# Designing a minibinder against a universal stress protein

The target is a universal stress protein family protein from Pseudomonadota.

Target sequence: MYFKNLLVAVDGSDHAMKALELAVQLEDKFDSNLHILSVYRHYGMFESSHSLVRPRQELAGPDEALRQIAQEIVDMAAKRAEELGATGIKKVVKRGKAARTILEYSKDKGIDCIVMGKRGIGDGGGGLLGSTSNRVATLAHCTCITVK

Starting binder: MSISEKIEMLKNKLRKYKFVKNLLEDLLKKMGKDDEDYDDLIRDINAIKKRIIILKIKIKALEKKQ

Predicted complex (target, then binder):
């Protein structure tokens, strides 16, 4: 069966929400398992040699804030998907580099279609893929849909 | 939780998000555009900026109810 396991990557942008809307339509047509993923990063300044002299609470605070924001993004996306009629949603928050984590998660969970927002500009300058969506579309093991 | 307690909770979250946003913006100033982490950092900064705006709106709405 095509489109058994769908992944939509969300980052709080309007493009990601358009991708979510398409993913819900696919989920409805194919009775898919819908995974909603947001990725946040740890930045090296929090684990540098300077972090060894700072309190552990300060080291964890920025990472926890980014994790909390990623969770809020996924929660909002899942609520929107449910309003559009989706059922059986899996909410996922992961820490890592965005494109790499999307690709690794898609392999690990047998995702057969990745749905993402496109960072096209739609003016006379033409549409450009964002770097994350370009890298995922180039390297994905499965179908990748970029939504304008 | 009272309206006053909810407002204080959200103001604390707002201060935390503003602090983290400033840390990330400082990191961006030191990072080259060729860095593979550059676009991830831009995305995280934009995400936290949007959450800050939403928090400010929520706080103002609750303050009107007091």

Every structure and outcome here is computed, and none is measured.

## D37A, L41I, D44N, K50N

What follows from these replacements in the binder's second helix?

Prediction: The variant ranks lower, so the start remains the incumbent. Binder Ala37 and Asn50 cannot keep the salt bridges to target Arg41 and Asp14, and binder Ile41 leaves target Tyr43. Lost charge pairing plausibly contributes.

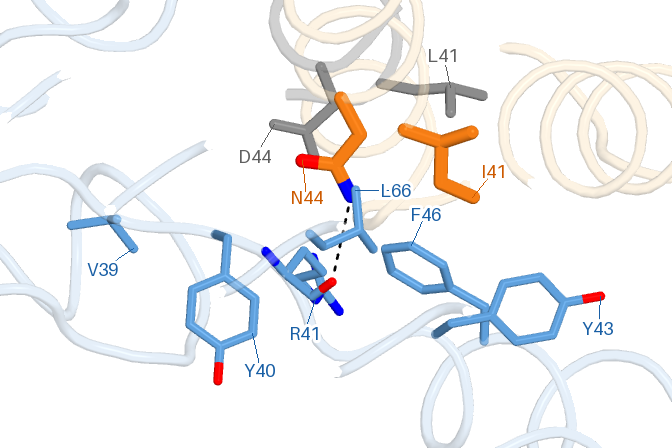
D44N and L41I near target Arg41, Tyr43 and Leu66, with old side chains gray, new ones orange and target residues blue. Here and below, any dashes link polar atoms that lie close in one sampled model; some don't hold up in repeat predictions, and the text doesn't count them.

## D39N, R43W, D44E, R51Q

How does exchanging these charged second-helix residues play out?

Prediction: The effect is strongly negative. Binder Arg43 and Arg51 form salt bridges with target Asp11 and Glu72, which neutral replacements cannot do. No reliable pose emerges, leaving the new contacts unknown.

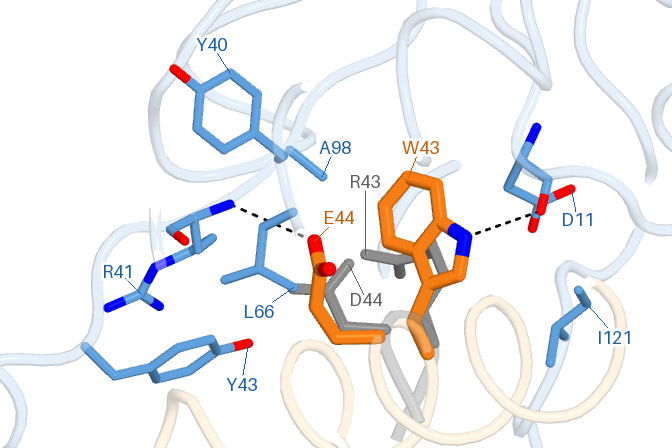
D44E and R43W near target Asp11, Arg41 and Tyr43.

## K13G, V20P, L41E, D44S

Where does this variant, altered in both helices, rank?

Prediction: Far lower. Binder Glu41 and Ser44 still touch target Tyr43, but target Glu72 loses its bonds to binder Lys13 and Tyr17. Glycine and proline may also destabilize the first helix.

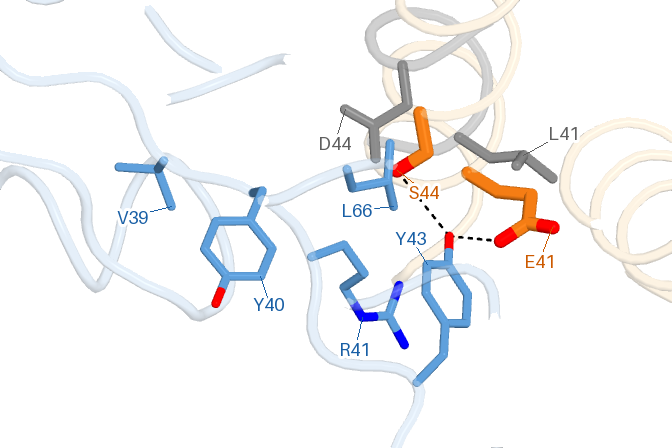
D44S and L41E near target Tyr43 and Leu66.

## L27V, D40F, L41F, K50L

What does a more hydrophobic binder surface do?

Prediction: The modelled interface deteriorates sharply. Binder Phe40 and Phe41 rest against target Arg41 and Tyr43, respectively, but salt bridges to target Arg41, Asp14 and Lys97 vanish. Nonpolar contact seems a poor substitute.

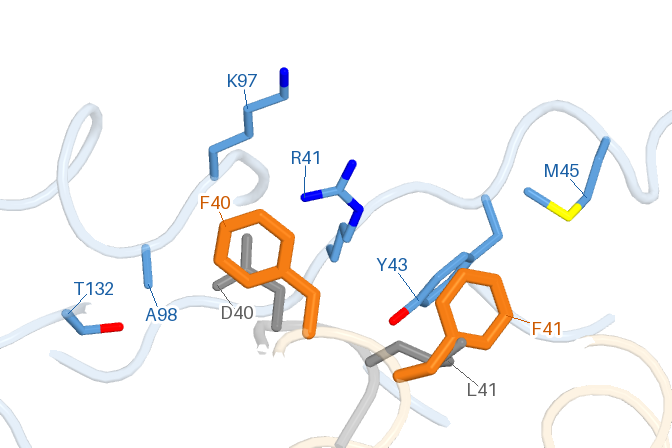
D40F and L41F near target Arg41, Tyr43 and Met45.

## V20Y, L23Y

How do tyrosines fare in the first helix?

Prediction: The rank is essentially unchanged, and the incumbent stays. Both rings preserve their predecessors' contacts, and binder Tyr20 adds a hydrogen bond to the target Gly61 backbone. Losses at target Gln68 and Met45 may offset that gain.

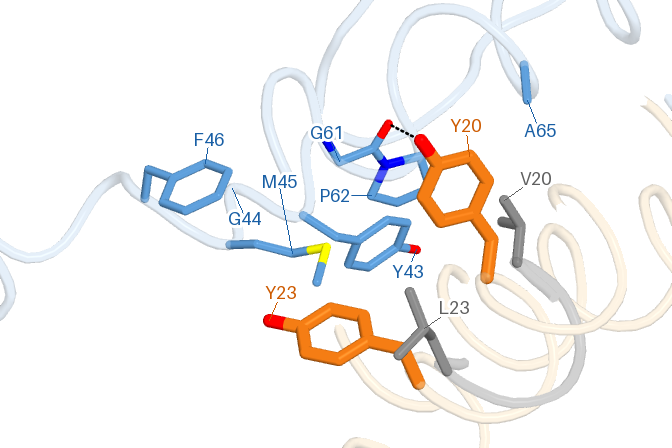
V20Y and L23Y near target Met45, Gly61 and Pro62.

## Y17W, E36Y

What comes of a larger first-helix ring and an aromatic loop residue?

Prediction: This variant is far inferior by the score. Binder Trp17 still covers target Ala65 and Ile69 but lacks tyrosine's hydrogen bonds to target Gln68 and Glu72. Binder Tyr36 meets target Lys97 without the former salt bridge.

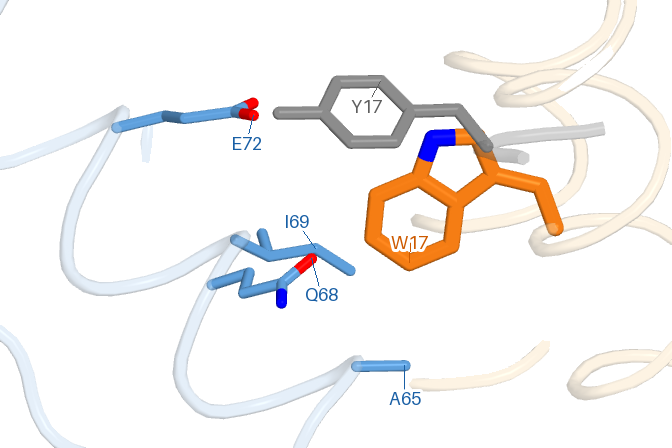
Y17W near target Ala65, Gln68, Ile69 and Glu72.

## K13A, L27M, D37S, L41A

What if three side chains shrink while another becomes methionine?

Prediction: The variant ranks much lower, and its pose shifts. Binder Met27 reaches target Phe46, but binder Ala41 only grazes target Tyr43. Binder Ala13 and Ser37 forfeit salt bridges to target Glu72 and Arg41, which may help orient the helices.

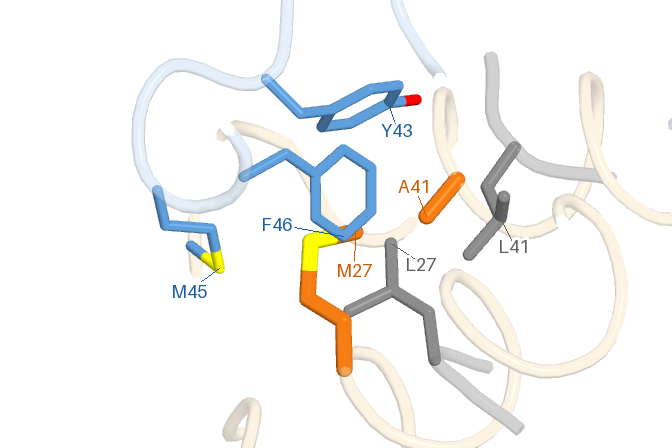
L27M and L41A near target Tyr43, Met45 and Phe46.

## K16S, D39E, N46G, R51Q

How does a longer acid fare alongside three smaller residues?

Prediction: The effect is positive, making this the incumbent. Binder Glu39 keeps aspartate's hydrogen bond to target Ser131 and, probably through its extra reach, also bonds to the backbone of target Ser131 and Thr132. Binder Ser16 switches from target Gln68 to the Ala60 backbone, while binder Gln51 retains target Ile69 but loses the salt bridge. Binder Gly46 makes little contact. No replacement can be credited alone.

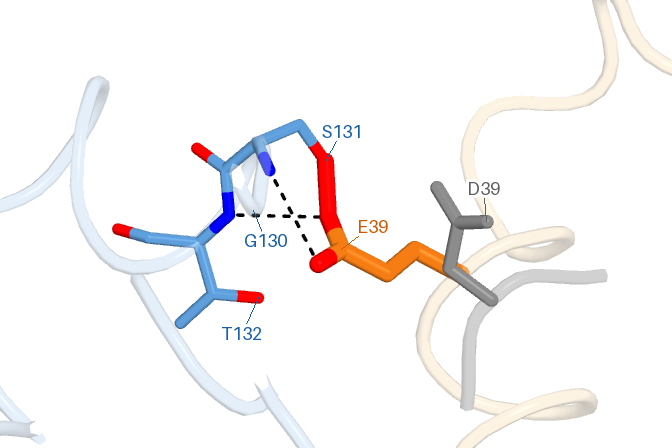
D39E near target Gly130, Ser131 and Thr132.

## S16D, Y17F, D37F, E39K

What happens when charge changes accompany two phenylalanines?

Prediction: The modelled interface deteriorates greatly. Binder Lys39 loses the hydrogen bonds to target Ser131 and Thr132, and binder Phe17 has no hydroxyl for target Glu72. Binder Phe37 trades its salt bridge with target Arg41 for wider packing.

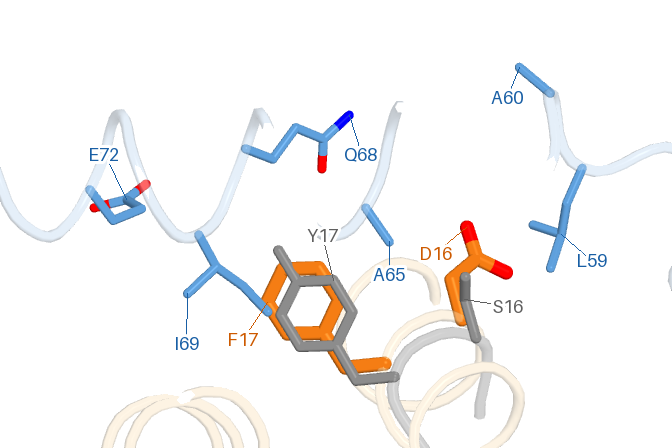
Y17F and S16D near target Leu59, Ala60 and Glu72.

## K13T, L24I, L27W, Q51V

How do beta-branched residues and a tryptophan compare with the incumbent?

Prediction: Together they are far inferior by the score. Binder Thr13 cannot form lysine's salt bridge to target Glu72, and reshaping binder Leu24 and Leu27 might disturb packing around target Tyr43. The placement is too uncertain to tell.

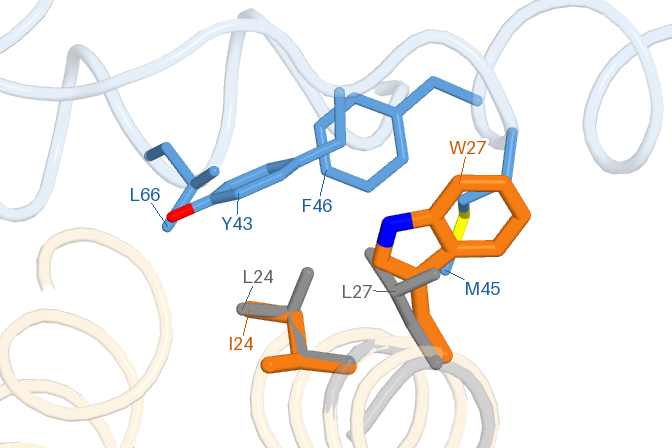
L27W and L24I laid onto the incumbent's pose, near target Tyr43, Met45 and Phe46.

## K18I, L41M

What is the effect of one replacement in each helix?

Prediction: It is negative. Binder position 18 has no steady contact either way, and binder Met41 engages target Tyr43 as leucine does. Binder Leu27 and Asp37 lose some packing, but the contacts do not reveal which replacement is responsible.

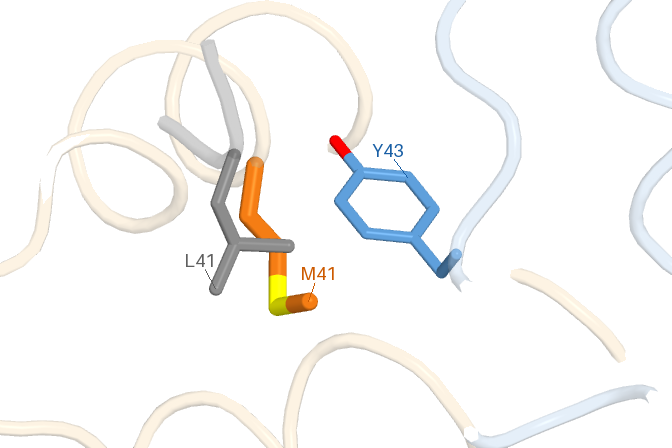
L41M beside target Tyr43.

## L27Q, I48A

What follows from giving up a large hydrophobic residue in each helix?

Prediction: The variant ranks higher and becomes the incumbent. Binder Gln27 keeps target Met45 but releases Tyr43, and binder Ala48 largely withdraws from target Leu66 and Ile69. These losses do not explain the gain; added packing by binder Tyr17 and Val20 might.

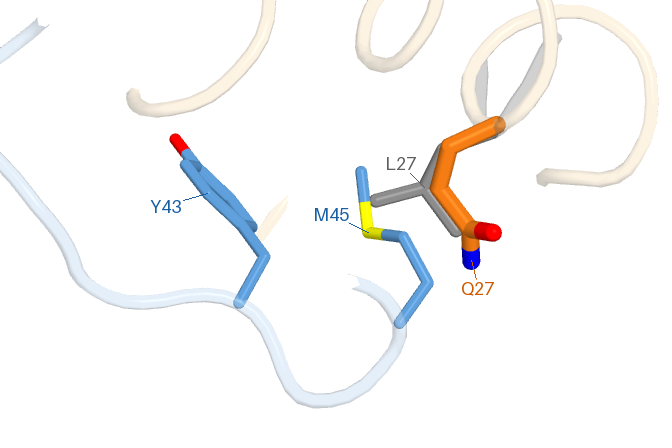
L27Q near target Tyr43 and Met45.

## R15Q, L23I, R43Y, Q51Y

Where does a variant with fewer arginines and more tyrosines stand?

Prediction: It ranks far lower. Binder Tyr43 touches target Asp11 and Ile121 as arginine does, but offers no complementary charge. Binder Tyr51 finds new contacts, including target Met76, while binder Glu39 loses part of its hold on target Ser131.

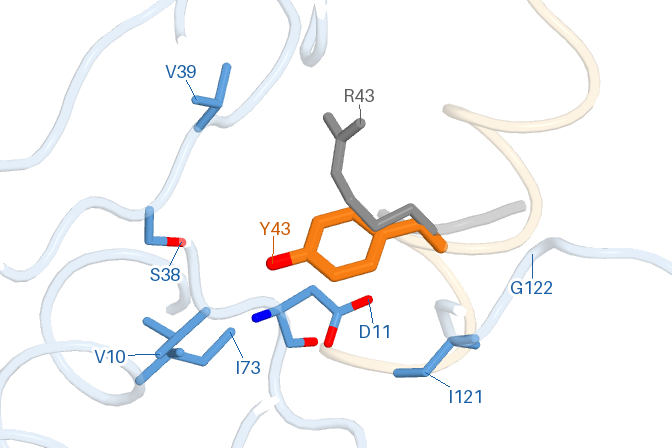
R43Y near target Asp11, Ile121 and Gly122.

## N12Y, Y17G, Q27W, D40Q

What results from relocating aromatic bulk and neutralizing an acid?

Prediction: The effect is heavily negative. Binder Gly17 abandons tyrosine's contacts from target Ala65 to Glu72, and binder Gln40 loses the salt bridge to target Arg41. New contacts between binder Tyr12 and the target loop around Leu59 apparently cannot compensate.

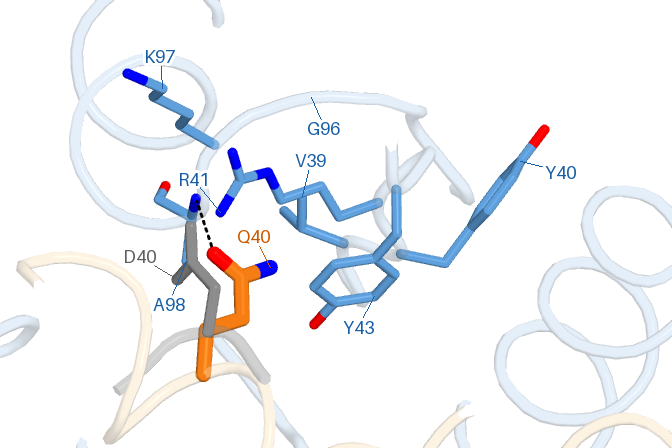
D40Q near target Arg41, Tyr43 and Ala98.

## Y17F, D44E

How does removing a hydroxyl and lengthening an acid affect the design?

Prediction: It is far inferior by the score, with no dependable pose. Binder Phe17 cannot hydrogen-bond to target Glu72, and binder Glu44 may be too long to reproduce aspartate's bonds to target Tyr43 and the Arg41 backbone. Both D44E variants lack a reliable pose, though neither isolates that replacement.

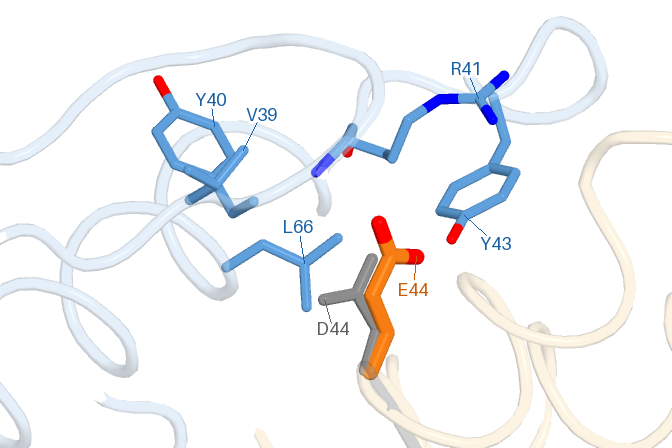
D44E laid onto the incumbent's pose, near target Arg41, Tyr43 and Leu66.

## D34S, L41M, I42E, Q51I

What do these loop and second-helix replacements yield?

Prediction: The modelled interface improves, and all are kept. Binder Ile51 extends glutamine's contact with target Ile69 to Glu72 and Ile73, plausibly suiting this partly nonpolar helix face. Binder Met41 and Glu42 keep their predecessors' partners, and binder Ser34 has none. L41M also appears in a lower-ranking variant, so its own value is unclear.

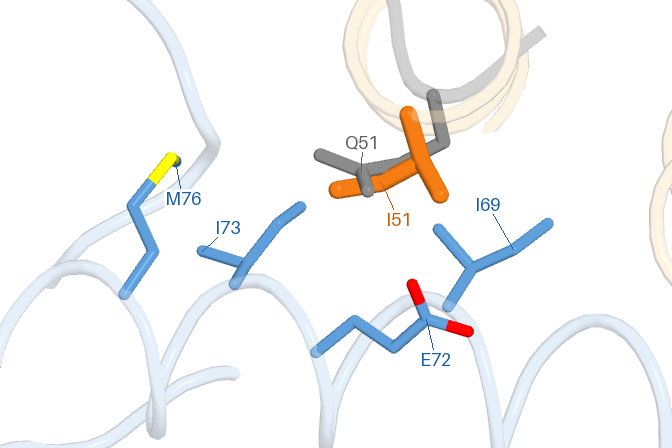
Q51I near target Ile69, Glu72, Ile73 and Met76.

## What the predictions favor

The best design combines K16S, L27Q, D34S, D39E, L41M, I42E, N46G, I48A and R51I. It ranks far higher than the start, with a confidently predicted interface.

Final binder: MSISEKIEMLKNKLRSYKFVKNLLEDQLKKMGKSDEDYEDMERDIGAAKKIIIILKIKIKALEKKQ

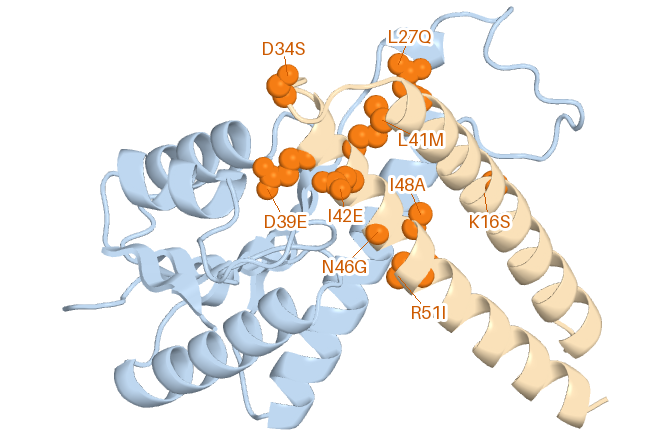
The final complex, with the target pale blue, the binder pale orange and side chains that differ from the start as orange spheres.

On the binder's first helix, the predictions favor Lys13 opposite target Glu72, and Tyr17, whose ring covers target Ala65 and Ile69 while its hydroxyl bonds to target Gln68 and Glu72. Hydrophobic binder residues at 20, 23 and 24 suit the patch formed by target Met45, Phe46, Pro62 and Leu66.

Further along, they favor matched polar groups: binder Glu36 for target Lys97, binder Asp37 and Asp40 for target Arg41, binder Glu39 for target Ser131 and Thr132, and binder Arg43 for target Asp11. Target Tyr43 is best served by a short acid at binder position 44 and leucine or methionine at 41, while binder Ile51 fits against target Ile69 and Ile73.

Because replacements come in groups, these preferences are inferences. The predictions favor avoiding helix breakers in the first helix, glutamate at binder position 44, loss of binder Tyr17, and aromatic bulk in place of the salt bridges to target Arg41, Lys97 and Asp11.